The target was pyruvate carboxylase subunit B from Euryarchaeota, possibly a single domain of it. The binding site lay across several strands and their adjoining loops, and the binder was a 119-residue nanobody, numbered here sequentially along its chain.

Target sequence: MPERILRAPIPGIVQSIVVKEGQNVKFGETVVFINVMKMENPVAANANGKIKKVLVKEWDEIHYGDPLFIIEEK

Starting nanobody: QVKLQESGGGLVQPGESLTLSCAVSVRLDSIARLGWYRQAPGKQREMVASININDSLRYLDSVKGRFTVSRDNTKNTVKLQMNSLKPEDTAIYYCNAARAEGTRLVNYWGQGTQVTVSS

Backbone model:
């Protein structure tokens, strides 16, 4: 099964991770909120599949392109 | 709508323990993050402890090793065990739940329960 890395589309602070490892997700489904300048920005899954691994923790400082999730495509 | 109800606050002596409990009106597996905040008179509300949907824990440095947050998914409750209480722990303690609702993260708050540690 191919793996897709979902990378941060914006820099900021991880506000809240809203999916559990092992959870099925659809393309476009919100998986994490990143706080940028006191604004909460949703980040969407880039594939249909299962969350294989969560690579970040809440309050982590992240930069553009940092890996956030591994999604096992289905 | 998520409703939160705290209980277990009270007046205690330094060094004593208290257990706070929070009843949550929805299943906990739908909540991204559960936690406890506190607010002392004249101070800003601060995060004390949290547990997220992946069981990742976070504590305020000044309570680390003394406080323990936990959840019981079968009873829809969140607990805060507070050991070795100090006068500086005196505050109103609030239960908090953050739930993703579409593209928005919505925070829900309880009414608070007073914890007073005599000086």
């Amino acid at each position: 099964m191919p793996e897709r890395i979902l990378r941060a589309p914006i820099p900021g602070i991880v506000q809240s991770i809203v999916v559990k490892e092992g959870q099925n997700v659809k393309f476009g489904e919100t998986v994490v909120f990143i706080n940028v300048m006191k604004m909460e920005n949703p980040v969407a899954a880039n594939a249909n599949g299962k969350i294989k691994k969560v690579l970040v923790k809440e309050w982590d400082e992240i930069h553009y392109g940092d890996p956030l999730f591994i999604i096992e495509e289905k | 709508q998520v409703k939160l109800q705290e209980s277990g606050g009270g007046l205690v002596q330094p060094g004593e323990s208290l257990t706070l409990s929070c009843a949550v009106s929805v299943r906990l597996d739908s909540i991204a993050r559960l936690g406890w905040y506190r607010q002392a008179p004249g101070k800003q509300r601060e995060m004390v402890a949290s547990i997220n949907i992946n069981d990742s824990l976070r504590y305020l440095d000044s309570v680390k090793g003394r406080f323990t947050v936990s959840r019981d998914n079968t009873k829809n409750t969140v607990k805060l065990q507070m050991n070795s209480l100090k006068p500086e722990d005196t505050a109103i303690y609030y239960c908090n739940a953050a739930r993703a609702e579409g593209t928005r993260l919505v925070n829900y708050w309880g009414q608070g329960t007073q914890v007073t540690v005599s000086s």

On the target, the site combined nonpolar residues (Val18, Phe33, Pro42, Trp59) with polar and charged ones (Gln15, Ser16, Lys20, Glu40, Glu58). All structures and changes in binding were computed, and none was measured experimentally.

## Mutant 1

Swapping in tyrosine for the binder's Ala100, arginine for Thr103 and isoleucine for Leu105 was predicted to leave a far weaker binder than the starting design. In CDR3, Ala100 had rested on the target's Val18 and Phe33, Thr103 on Pro42, and Leu105 on Ser16, Phe33 and Glu40. No reliable pose emerged; crowding by tyrosine was one possible cause.

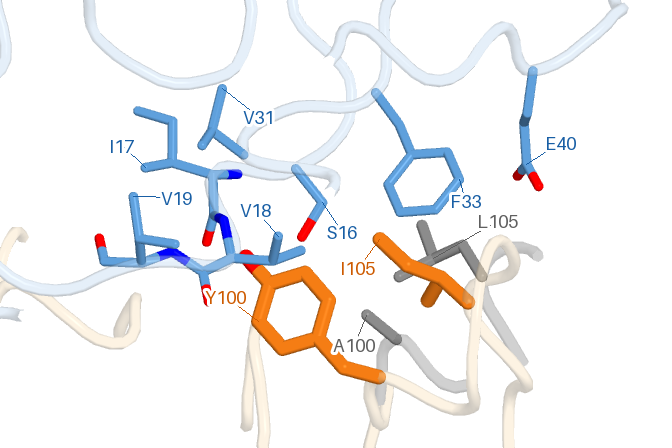
Isoleucine 105 and tyrosine 100 overlaid on the earlier pose near target Val18, Phe33 and Glu40, with old side chains gray, new ones orange and target residues blue. Throughout, dashed lines are the polar contacts of just the one model drawn; the text counts only contacts that most of the models share.

## Mutant 2

With leucine in place of the binder's Arg33, glutamine in place of Asn52 and leucine in place of Thr103, predicted binding was greatly reduced. Arg33, in CDR1, had hydrogen-bonded to the target's Gln15 backbone and formed a salt bridge with Glu58, which Asn52 also touched. Leucine could supply neither bond, although the uncertain pose left the cause open.

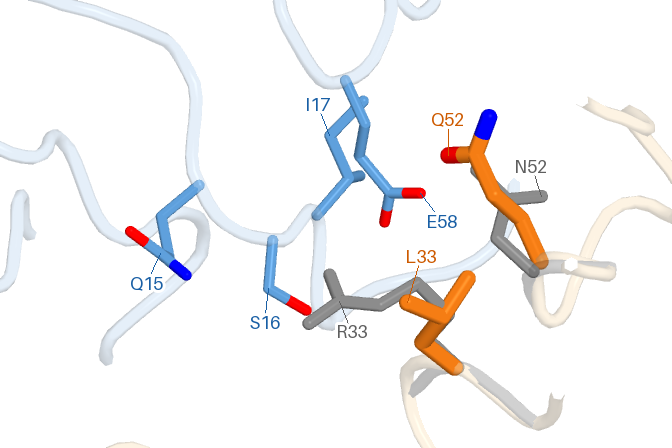
Leucine 33 and glutamine 52 overlaid on the earlier pose near target Gln15 and Glu58.

## Mutant 3

In the modelled complex, a mutant with glycine in place of Asn54, tyrosine in place of Arg58 and asparagine in place of Thr103 bound more favorably than the starting design. Gly54, in CDR2, gave up hydrogen bonds to the target's Val19 and Glu21 backbone and only grazed Lys20. Tyr58 kept the contact with target Trp59, now between aromatic rings, while Asn103 stayed on Pro42 and added a hydrogen bond to Thr30.

Elsewhere, the binder's framework Met47 met Trp59, and Asn52 hydrogen-bonded to Glu58 as Arg33 lost its salt bridge. The three swaps, whose shares of the gain were unresolved, were carried forward together.

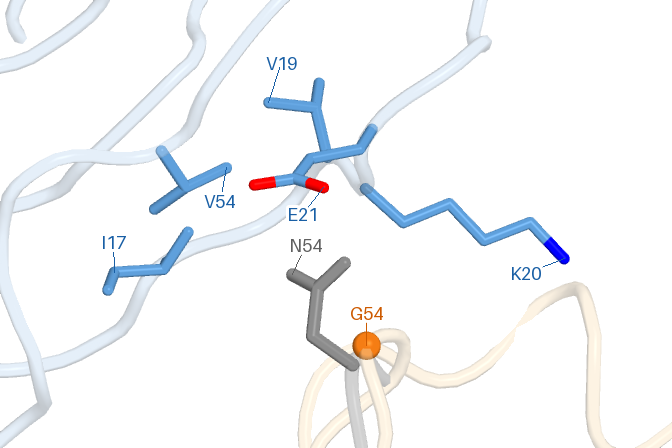
Glycine in place of Asn54, near target Val19, Lys20 and Glu21.

## Mutant 4

With methionine in place of the binder's Ala32, the predicted complex was far less stable than that of the best design so far. The alanine's methyl group had sat against target Val18. The mutant could not be placed with confidence, suggesting too little room for a long side chain.

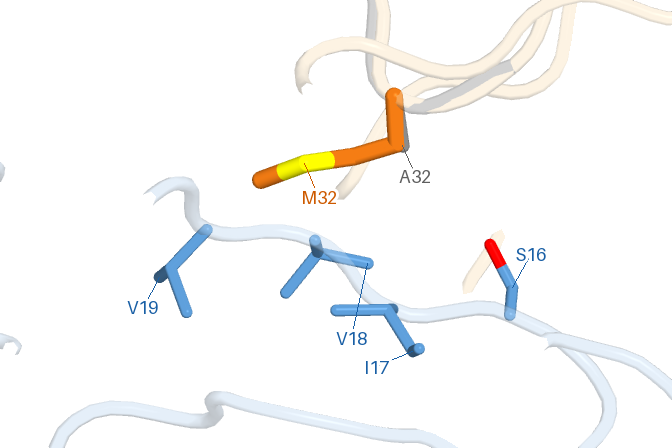
Methionine 32 overlaid on the earlier pose near target Val18.

## Mutant 5

Swapping in leucine for Ile53, aspartate for Gly54 and threonine for Ser56 was expected to weaken the binder greatly. In CDR2, Ile53 had lain against the target's Val19 and Lys20, while the other two made only glancing contacts. Altered branching or a less flexible loop might have disturbed the fit, but no dependable pose showed which.

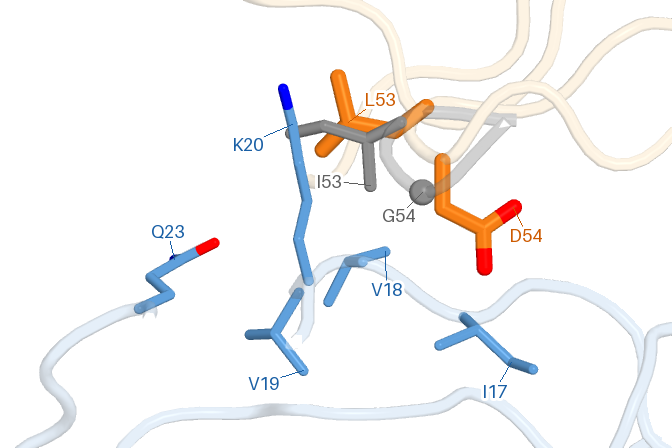
Leucine 53 and aspartate 54 near target Val19 and Lys20.

## Mutant 6

With valine in place of Ala32 and leucine in place of Ala100, computed binding was reduced. Both still touched target Val18, and Leu100 still reached Phe33. However, the binder's Asn103 lost its packing on Pro42, and Leu105 left Gln15 and Ser16, as though the added bulk had pushed CDR3 aside.

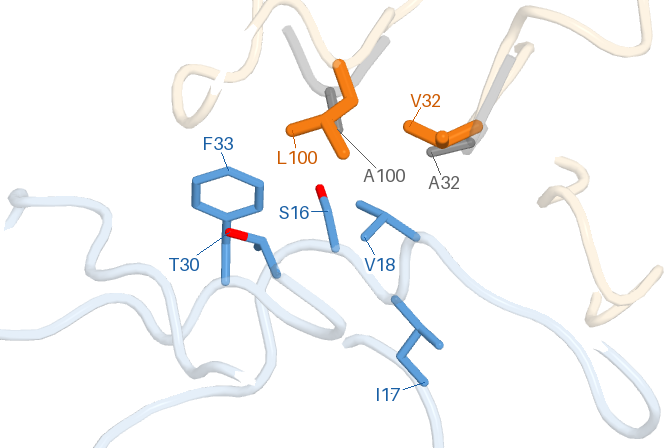
Valine 32 and leucine 100 near target Val18 and Phe33.

## Mutant 7

In the model, the mutant with serine in place of Asn52 bound far less favorably than the best design so far. Asparagine had both leaned on and hydrogen-bonded to target Glu58, which serine scarcely reached. This lone swap suggested that a polar group needed sufficient length to serve here.

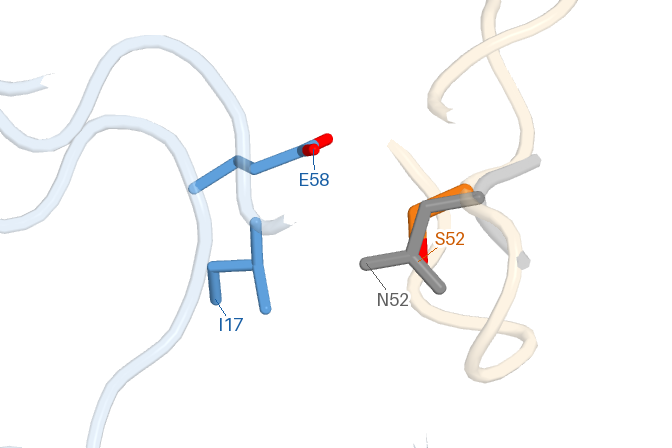
Serine in place of Asn52, near target Glu58.

## Mutant 8

After aspartate was put in place of Ser56 and arginine in place of Tyr58, the predicted complex was less stable. Asp56 brushed the target's Lys57 but no longer its like-charged Glu58. Arg58 still met target Trp59, but the binder's Met47 no longer did, and Leu105 lost Gln15. Tyrosine may have better organized the packing around Trp59.

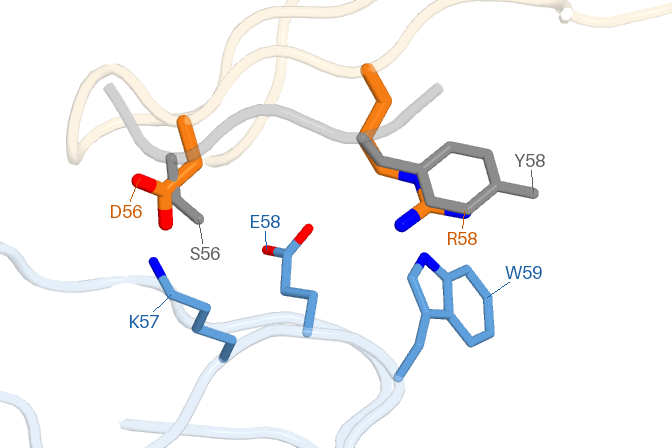
Aspartate 56 and arginine 58 near target Lys57, Glu58 and Trp59.

## Mutant 9

Swapping in lysine for Ser56 and aspartate for Tyr58 was predicted to give a much weaker binder. Lys56 found no lasting partner. Asp58 hydrogen-bonded to target Trp59 instead of packing against it, and Met47 again lost contact. A polar bond apparently did not make up for covering the indole ring.

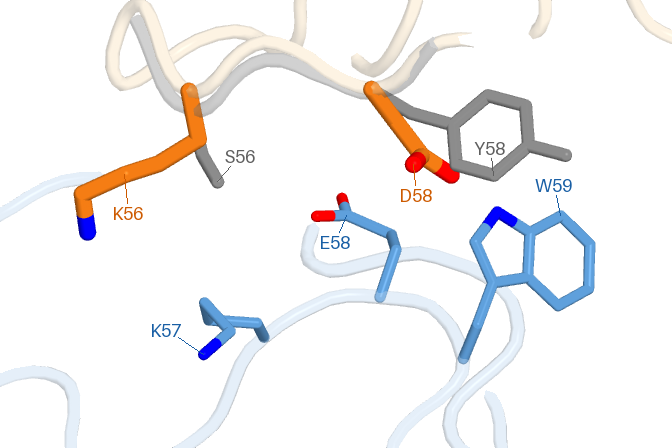
Lysine 56 and aspartate 58 near target Lys57, Glu58 and Trp59.

## Mutant 10

With proline in place of Arg33, modelled binding fell sharply. The arginine had hydrogen-bonded to the target's Gln15 backbone and Ser16 and lain against Trp59. Proline lacks that reach and those donors, and also constrains the backbone, any of which could explain the loss of a trustworthy pose.

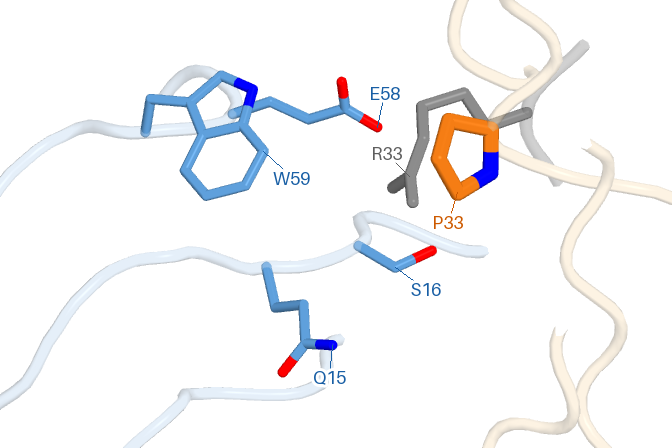
Proline in place of Arg33, near target Gln15, Ser16 and Trp59.

## Mutant 11

The mutant with tyrosine in place of Ile53 and aspartate in place of Asn103 was computed to bind far less favorably, and its pose was uncertain. The ring may have fitted poorly against the target's Val19 and Lys20, or aspartate, lacking the amide donor, may have been a poorer partner for Thr30.

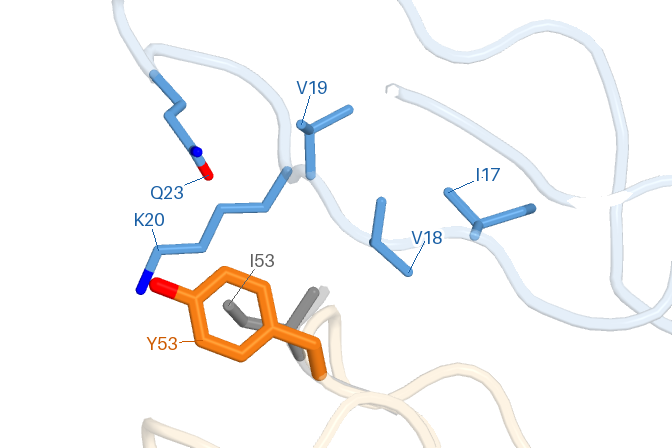
Tyrosine in place of Ile53, near target Val19 and Lys20.

## Mutant 12

With glutamate in place of Ala100 and glutamine in place of Leu105, the complex was expected to be much less stable. Both original side chains had covered target Phe33, and Ala100 also Val18. No firm pose was found, plausibly because burying polar groups against this nonpolar patch was costly.

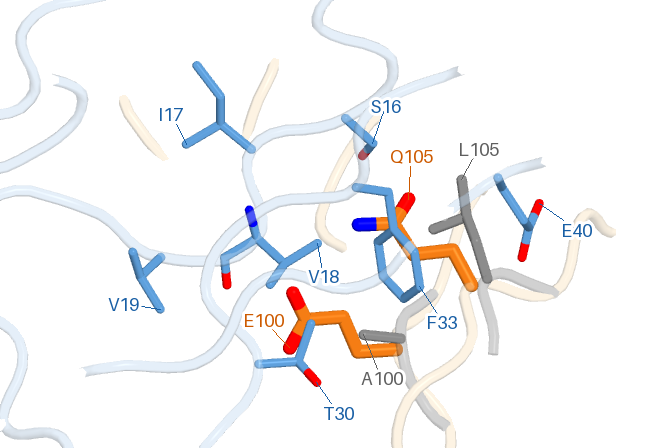
Glutamate 100 and glutamine 105 overlaid on the earlier pose near target Val18 and Phe33.

## Mutant 13

Swapping in threonine for Ala98 and lysine for Arg99 was predicted to strengthen the binder. Neither original CDR3 residue had steadily touched the target. Thr98 now grazed target Ser16, Lys99 remained out of contact, and the binder's Arg33 regained its salt bridge with Glu58. The benefit may have been indirect, through loop shape, and both swaps were kept.

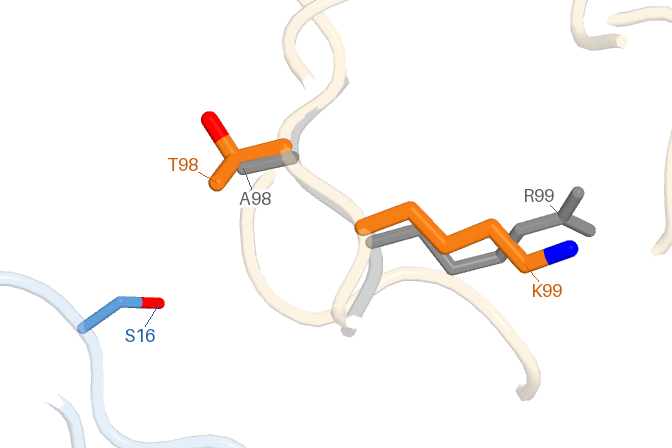
Threonine 98 and lysine 99, with target Ser16.

## Mutant 14

With phenylalanine in place of Leu105, predicted binding dropped far below that of the best design so far. Leucine had fitted among the target's Gln15, Ser16, Phe33 and Glu40. The equally nonpolar ring yielded no convincing pose, implying that size and shape mattered here.

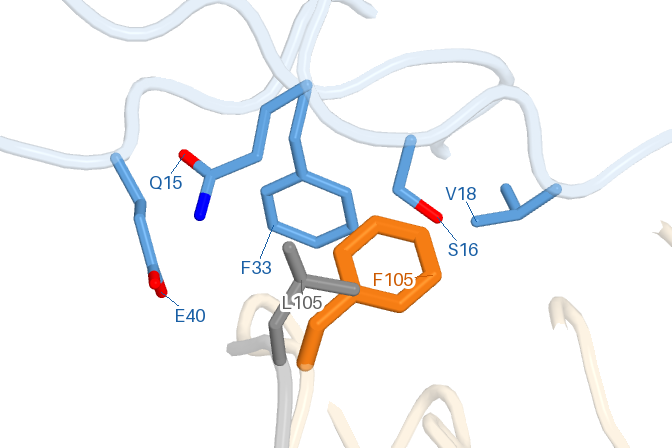
Phenylalanine 105 overlaid on the earlier pose near target Ser16, Phe33 and Glu40.

## Mutant 15

In the modelled complex, the mutant with aspartate in place of Asn107 bound more favorably, and the swap was retained. Neither residue at this CDR3 position made steady contact with the target, and Arg33 lost its salt bridge with target Glu58. The contacts did not explain the gain.

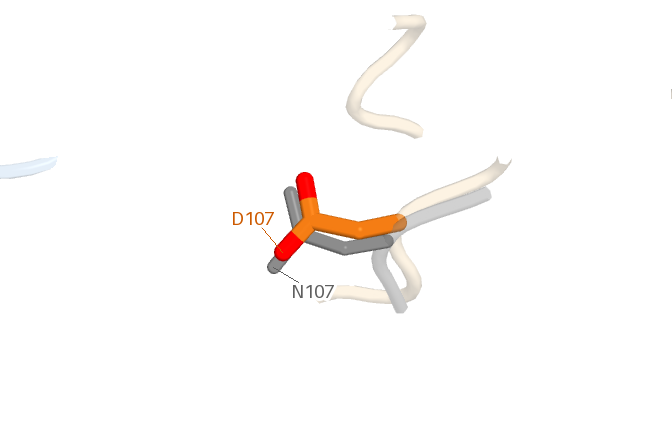
Aspartate in place of Asn107, with no target residue near enough to draw.

## Mutant 16

After serine was put in place of Arg33, threonine in place of Asn103 and histidine in place of Leu105, the computed complex was far less stable. The swaps removed the side chains hydrogen-bonded to the target's Gln15 and Thr30 and introduced a polar ring where leucine had met Phe33. Without a settled pose, their effects could not be separated.

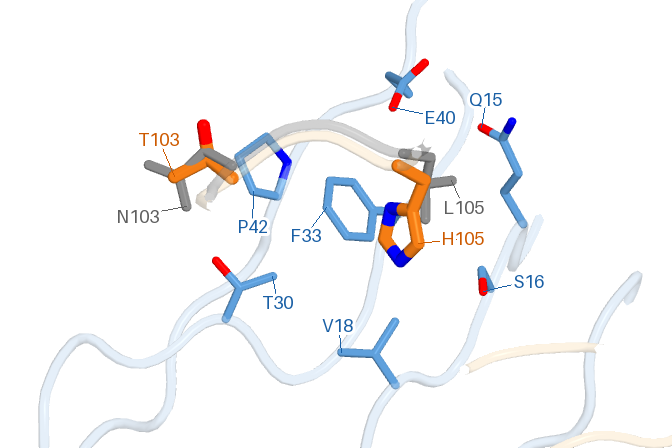
Histidine 105 and threonine 103 overlaid on the earlier pose near target Thr30, Phe33 and Pro42.

## Mutant 17

Swapping in alanine for Asn52 and tyrosine for Leu105 was expected to leave a far weaker binder, and gave no reliable pose. Alanine could not hydrogen-bond to target Glu58, and tyrosine again placed a ring beside Phe33. Each resembled a single swap that had already proved unfavorable.

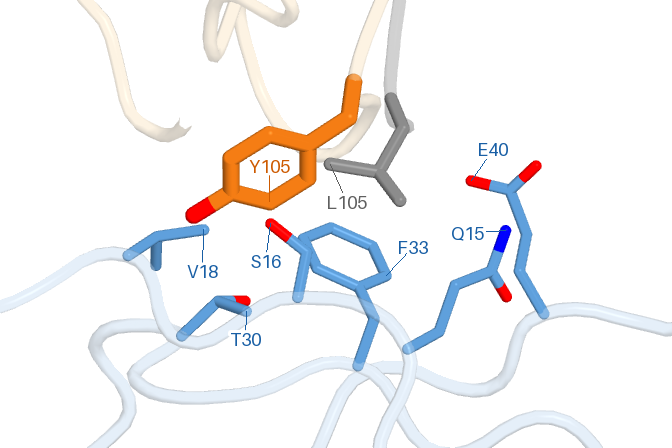
Tyrosine 105 overlaid on the earlier pose near target Phe33 and Glu40.

## The resulting design

Mutant 15 was the best overall, with a confidently modelled interface and predicted binding far better than at the start. It carried Gly54, Tyr58, Thr98, Lys99, Asn103 and Asp107.

Final nanobody: QVKLQESGGGLVQPGESLTLSCAVSVRLDSIARLGWYRQAPGKQREMVASINIGDSLYYLDSVKGRFTVSRDNTKNTVKLQMNSLKPEDTAIYYCNATKAEGNRLVDYWGQGTQVTVSS

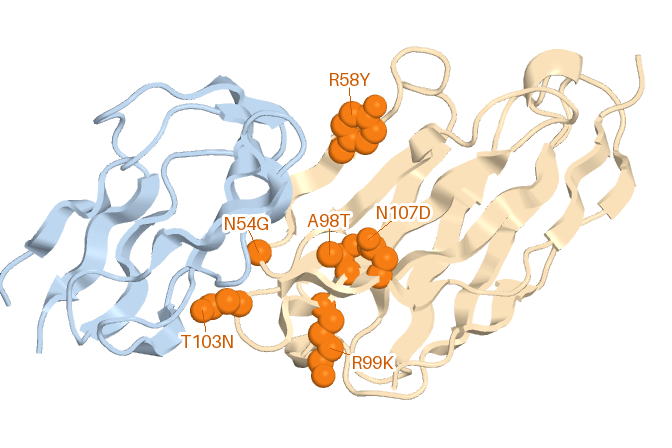
The final complex, with the target pale blue, the binder pale orange and side chains that differ from the start as orange spheres.

The predictions favored a close nonpolar fit over the target's Val18 and Phe33: alanines at binder positions 32 and 100 on the former, and leucine at 105 on the latter, its backbone hydrogen-bonded to Glu40. Ile53 covered target residues Val18 to Lys20, while Tyr58 and Met47 covered Trp59. The favored polar anchors were Arg33 to the target's Gln15 backbone, Asn52 to Glu58 and Asn103 to Thr30; a salt bridge to Glu58 appeared dispensable. The evidence for positions 53, 58, 100 and 103 came only from combined swaps.

The predictions disfavored added bulk at binder positions 32 and 100, rings or polar side chains at 105, shorter residues at 33 and 52, and the tested pairs of charged residues at 56 and 58.